Engineer: The surface this nanobody covers is a patch of strands and adjoining loops on a DUF2945 domain-containing protein from Actinomadura bangladeshensis.
The target is: MEQFSVGDHVRWNSEAGYVEGVIIKKHTKDVEYKGHMRRCSKDDPQYEIQSDKTDHVAMHKGKALTKL
The starting binder is: QVQLQESGGGLVQPGGSLRLSCAASGSTSSNYIMGWYRQTPGNQRELVATITGGGKINYADSLKGRFTISRENAENTVYLQMNSLKPEDTAIYYCKYILLNEYGPPLNYWGQGTQVTVSS

Backbone model:
Amino acid sequence: MEQFSVGDHVRWNSEAGYVEGVIIKKHTKDVEYKGHMRRCSKDDPQYEIQSDKTDHVAMHKGKALTKL
Amino acid sequence: QVQLQESGGGLVQPGGSLRLSCAASGSTSSNYIMGWYRQTPGNQRELVATITGGGKINYADSLKGRFTISRENAENTVYLQMNSLKPEDTAIYYCKYILLNEYGPPLNYWGQGTQVTVSS
Repeated sequence: MEQFSVGDHVRWNSEAGYVEGVIIKKHTKDVEYKGHMRRCSKDDPQYEIQSDKTDHVAMHKGKALTKL
Repeated sequence: QVQLQESGGGLVQPGGSLRLSCAASGSTSSNYIMGWYRQTPGNQRELVATITGGGKINYADSLKGRFTISRENAENTVYLQMNSLKPEDTAIYYCKYILLNEYGPPLNYWGQGTQVTVSS
């Protein structure tokens, strides 16, 4: 399973097409995010990504991301 | 608040070089991502290069080998060395500072942009 680091530039597919951003945080333990518990582990982390074009921050598992 | 001052843009012939500078001041920290983005007319901004407070560097694939990001940590200044410039590199280049917060959302700051024009 490919893992990412803070600072990596990544792409994911959204309803509006591909979106790009920079990883700003890696979660390897369960975390509450926007009112919901997100399951995270060292083997299956989740990432916060700052969108390149907007102030939006998204959270995705590594399998949803492509390193650019 | 973080303030960004860009410089180094201008007009250059194809094959030429330019060095952009971006100095960050104000409420900065060692926990950041700084970088350069560019925007051509009619298009959205695209990432050029980034560097983290820890020194990790990332480049847009299409620009790898021609552009180099570097920094002076003591002065919170990043540089973009642009070599072998082509007409398609013509754009407004923006500095970006992402202030990372352990317990909250990031804060995003943009410079005003500096024009780079590559034309004979």

Analyst: Numbering each chain sequentially, binder I33, L100 and P106 lie against a hydrophobic stretch formed by target V22, I24 and V57. In CDR2, binder K56 pairs with target D8, while the framework meets target H9, D52 and K53. Every structure and outcome here is computed, not measured. Edits are to the binder, and the parent is the best design so far.

Engineer: Is P106→E a gain or a loss for binding?

Analyst: A predicted loss. This CDR3 proline touches target I24 and V57. Glutamate keeps I24 and forms a salt bridge with target K25, but gives up V57 and sits near target E48, whose like charge may offset the bridge.

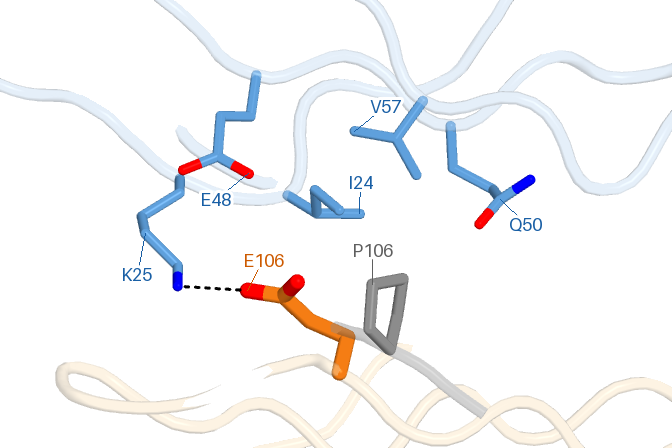
P106→E near target I24, K25, E48 and V57, with the old side chain gray, the new one orange and target residues blue. Only one of the repeated predictions is pictured each time, with dashes for its possible hydrogen bonds; some don't hold up in repeat predictions, and the text doesn't count them.

Engineer: Is the binder worse than the parent after N58→Y + P106→E?

Analyst: No, it is predicted to bind better, and becomes the parent. In CDR2, N58 only grazes the target, whereas tyrosine rests against target H9 and L68. Binder T50 also meets H9, and K56 gains a hydrogen bond to the target's V6 backbone. Since P106→E alone hurts, the tyrosine probably supplies the gain.

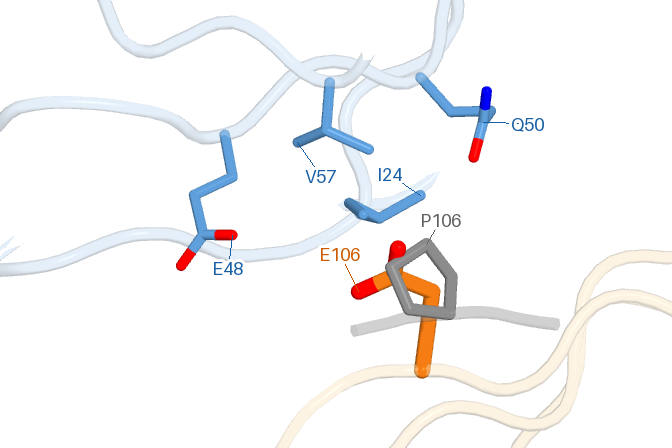
The P106→E edit near target I24, E48, Q50 and V57.

Engineer: How does K56→I look?

Analyst: Poor: predicted binding falls sharply, with no reliable binding arrangement. Lysine bridges to target D8, lies along G7 and hydrogen-bonds to the V6 backbone. Isoleucine's side chain offers neither charge nor hydrogen bonding, which likely explains it.

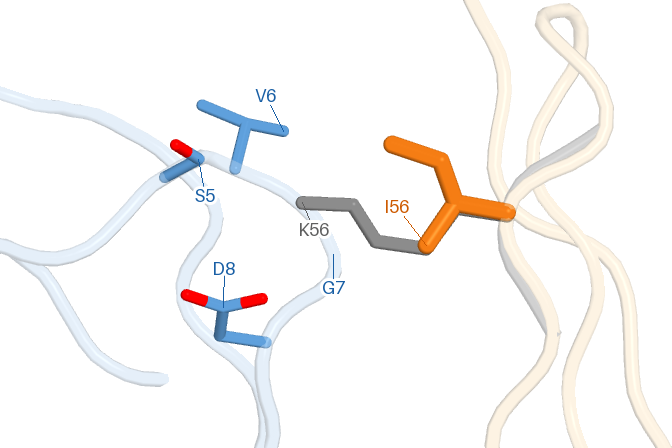
K56→I laid onto the parent's pose, near target V6, G7 and D8.

Engineer: Would you call L99→Q a gain or a loss?

Analyst: Seemingly a large loss, with the predicted placement uncertain. L99 has no lasting target contact, so contacts don't explain this. The leucine may support the shape of CDR3.

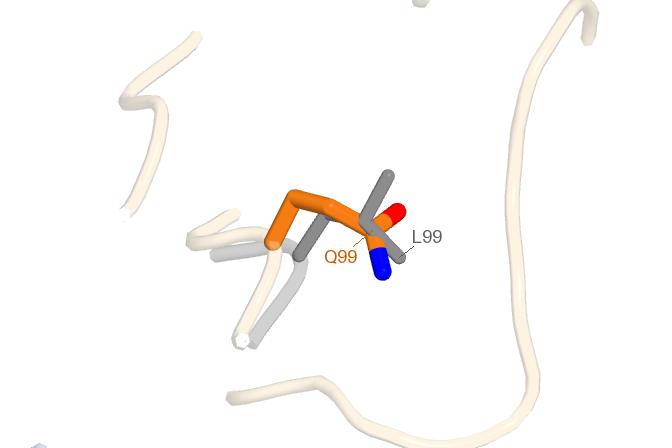
L99→Q, with no target residue close enough to draw.

Engineer: Does T50→Q + I98→N leave it worse than the parent?

Analyst: Yes, far worse in the prediction, which finds no convincing complex. Binder T50 lies against target H9, and binder I98 against target I24. A longer side chain could crowd the first contact and a polar one weaken the second, but the effects can't be separated.

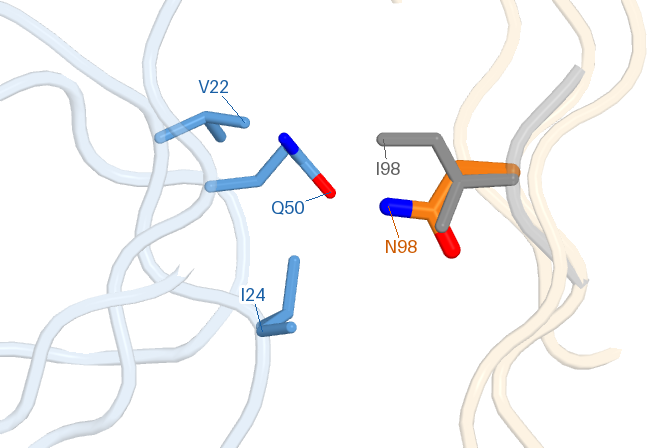
I98→N laid onto the parent's pose, near target V22, I24 and Q50.

Engineer: How about L107→P?

Analyst: Promising: modelled binding improves, so this is the new parent. Neither side chain holds a target contact, though neighbouring binder E106 gains a salt bridge to target K25. Proline restricts the backbone and may steady CDR3 in a useful shape.

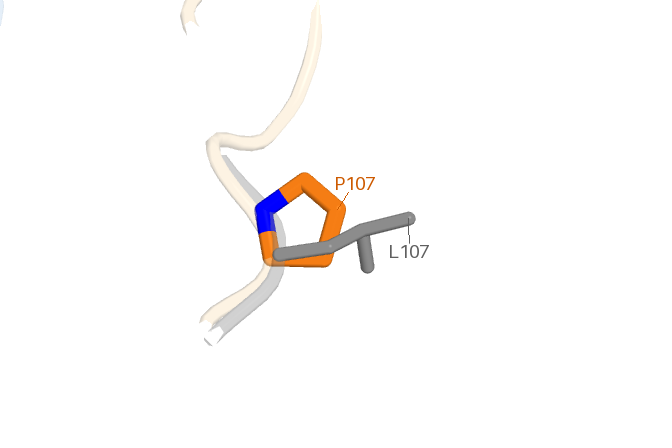
L107→P, with no target residue close enough to draw.

Engineer: Gain or loss for Y58→H + N108→F?

Analyst: An expected loss. Histidine still touches target H9 and L68, and phenylalanine meets target Q50 and D55, where asparagine only brushes Q50. However, binder T50 loses the hydrogen bond it makes to H9 in the parent. Either edit could be responsible.

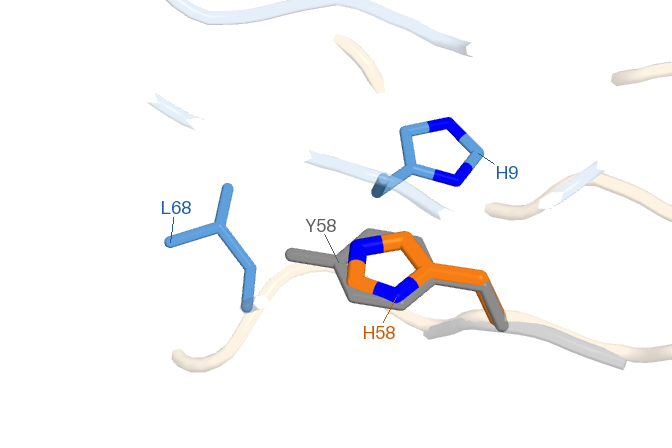
Y58→H beside target H9 and L68.

Engineer: Is it a worse binder after N101→D?

Analyst: Yes, it is predicted to bind far worse. This CDR3 asparagine skims target K25, yet aspartate makes no lasting contact despite its opposite charge. The hydrogen bond from binder T50 to target H9 also goes. These small changes hardly explain so large a drop.

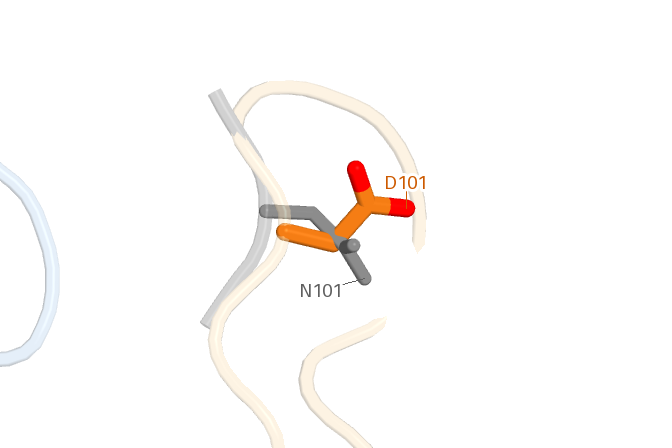
N101→D, with no target residue close enough to draw.

Engineer: What is the outlook for T50→S + E102→Q?

Analyst: Poor; computed binding deteriorates greatly. Threonine both hydrogen-bonds to and rests on target H9, while serine, lacking the methyl group, scarcely reaches it. Binder position 102 grazes target K25 either way. The weakened H9 contact is a plausible cause, but the lost charge may matter too.

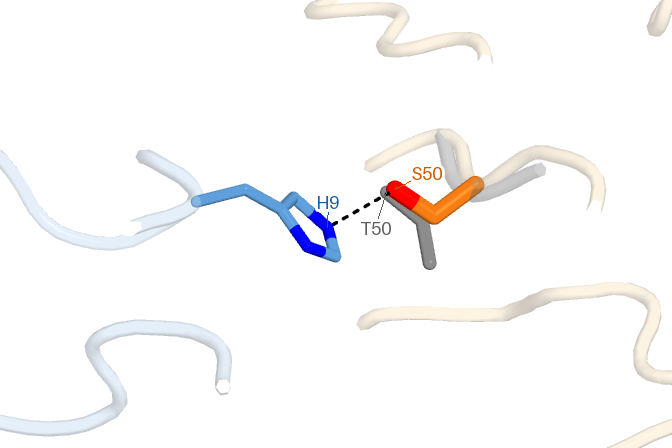
T50→S beside target H9.

Engineer: Is T52→D + G104→T a gain or a loss?

Analyst: A large predicted loss, with no dependable docking. Binder T52 brushes target G7, so aspartate might put a like charge near target D8. Binder G104 makes a backbone hydrogen bond to target K25, which may need glycine's flexibility. Neither explanation is isolated.

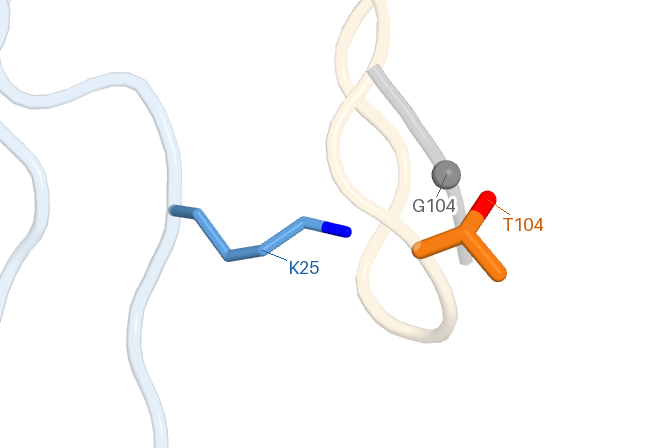
G104→T beside target K25.

Engineer: Does Y58→N bind worse than the parent?

Analyst: Yes, much worse, by prediction. Asparagine hydrogen-bonds to the target's G7 backbone but gives up the ring's contacts with H9 and L68. Binder T50 loses target H9, and binder K56 loses its V6 hydrogen bond and nears the like-charged target K67. Tyrosine seems to organize its neighbours as well.

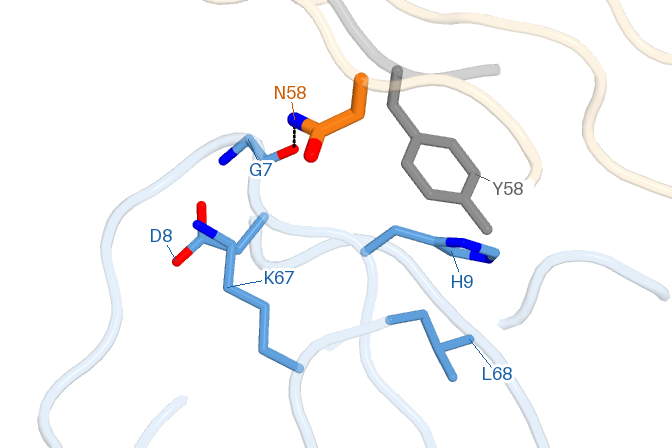
Y58→N near target G7, D8, H9, K67 and L68.

Engineer: How does N108→G look for binding?

Analyst: Poor, with a steep modelled decline. Only a faint contact with target Q50 goes directly, but binder L47 loses target H9, and the hydrogen bonds from binder T50 to H9 and G104 to target K25 disappear. Glycine may loosen CDR3 enough to shift the whole fit.

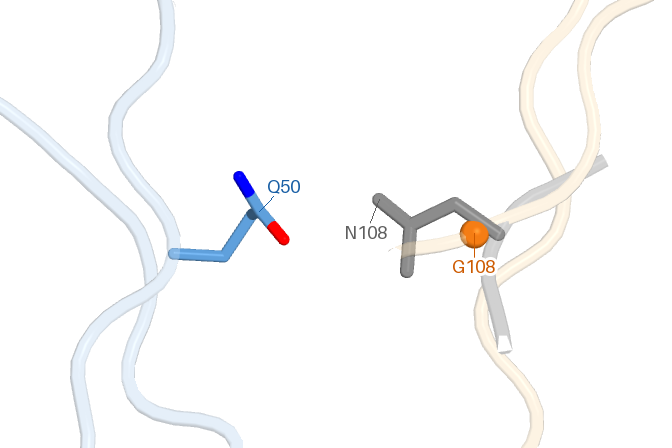
N108→G beside target Q50.

Engineer: Which way does Y58→T go?

Analyst: Toward a large predicted loss, without a trustworthy binding position. Threonine is probably too short to span target H9 and L68 as tyrosine does, consistent with the asparagine candidate.

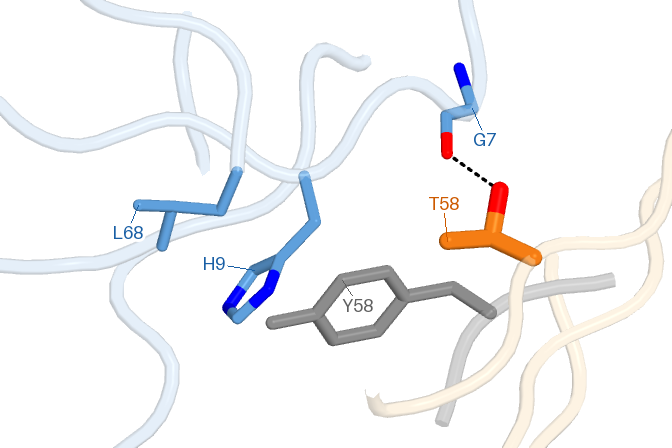
Y58→T near target G7, H9 and L68.

Engineer: Is the binder worse after K56→H?

Analyst: Yes, it is expected to bind far worse, and its placement is unresolved. Histidine is shorter than lysine and mostly uncharged. As with isoleucine, the likely problem is losing the links to target D8 and the V6 backbone.

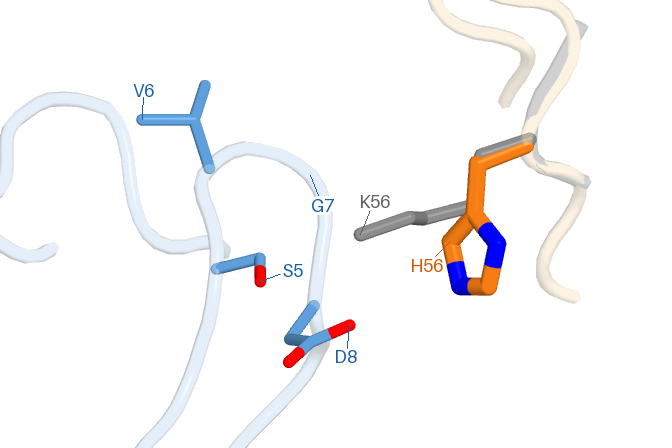
K56→H laid onto the parent's pose, near target V6, G7 and D8.

Engineer: How does E106→V look?

Analyst: Promising: predicted binding improves, and this candidate becomes the parent. Valine gives up the salt bridge but nestles against target I24 and K25, with no charge beside target E48. Binder L47 loses target H9. Proline also beats glutamate here, suggesting that this spot prefers a compact nonpolar side chain.

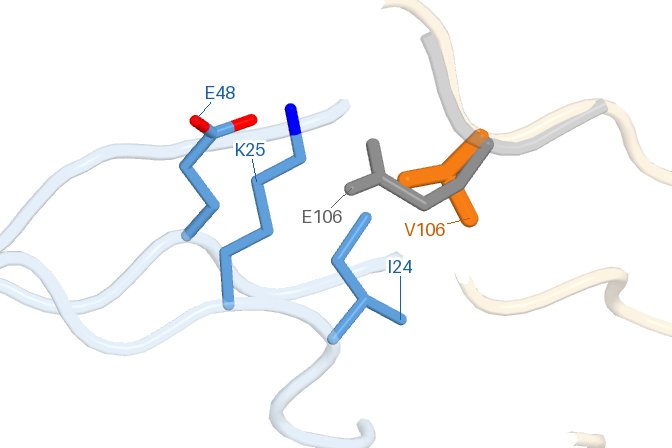
E106→V near target I24, K25 and E48.

Engineer: Is L100→N a gain or a loss?

Analyst: A large loss in the prediction. Leucine reaches from CDR3 to target V6 and I24, while asparagine hardly meets either, and binder V106 loses target K25. A polar amide seems ill suited to these hydrophobic neighbours.

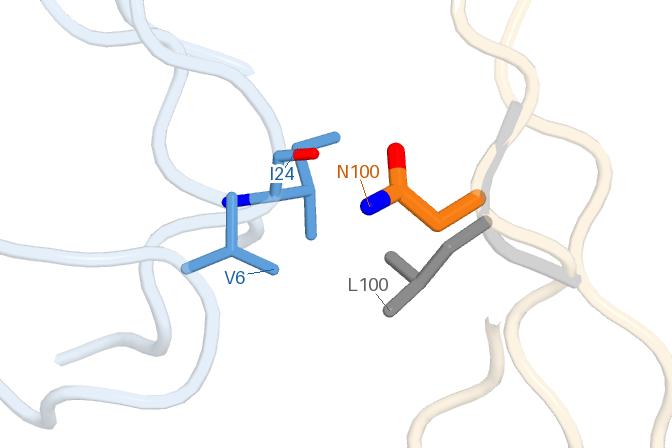
L100→N beside target V6 and I24.

Engineer: Is it worse than the parent after I33→L + N101→D?

Analyst: Yes, computed binding is far worse. In CDR1, leucine touches target V22 as isoleucine does, and binder position 101 still grazes target K25, so contacts don't explain it. N101→D hurts alone in an earlier parent, making it the likelier cause.

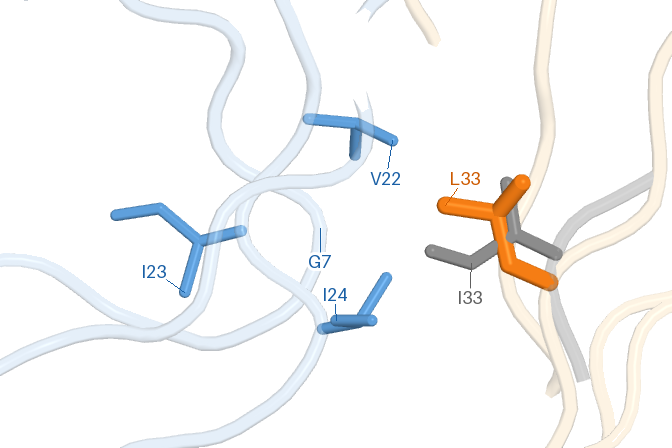
I33→L near target G7, V22, I23 and I24.

Engineer: Which design is best overall?

Analyst: The one carrying N58→Y + P106→V + L107→P relative to the start. It is predicted to bind far better than the starting design, with a confidently modelled interface.
Its sequence is: QVQLQESGGGLVQPGGSLRLSCAASGSTSSNYIMGWYRQTPGNQRELVATITGGGKIYYADSLKGRFTISRENAENTVYLQMNSLKPEDTAIYYCKYILLNEYGPVPNYWGQGTQVTVSS

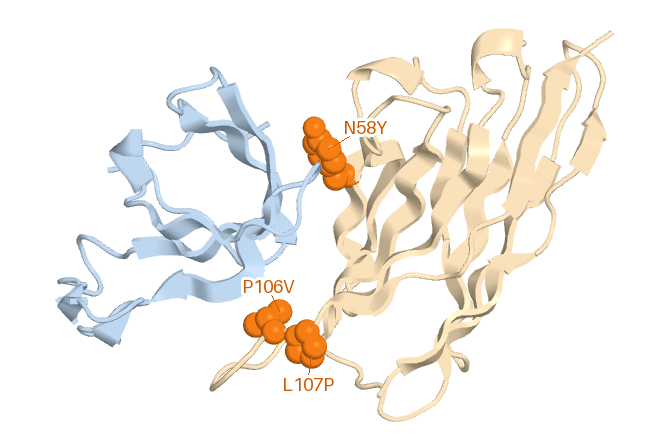
The final complex, with the target pale blue, the binder pale orange and side chains that differ from the start as orange spheres.

Engineer: What does this target want from a binder?

Analyst: In CDR2, the predictions favor a long, positive K56 for target D8 and the V6 backbone, and a large aromatic Y58 across target H9 and L68. In CDR3, they favor hydrophobic L100 against target V6 and I24, compact nonpolar V106 against I24 and K25, and P107, perhaps for stiffness.

The best design also keeps binder I33 on target V22, T50 on H9 and the G104 backbone bonded to K25, though these are edited only in pairs. Framework contacts with target D52 and K53 remain untested.

The predictions disfavor replacing binder K56, short side chains at 58, polar replacements at 99 and 100, acids at 101 and 106, and glycine at 108. Even positions with little target contact can matter, possibly by shaping the loop.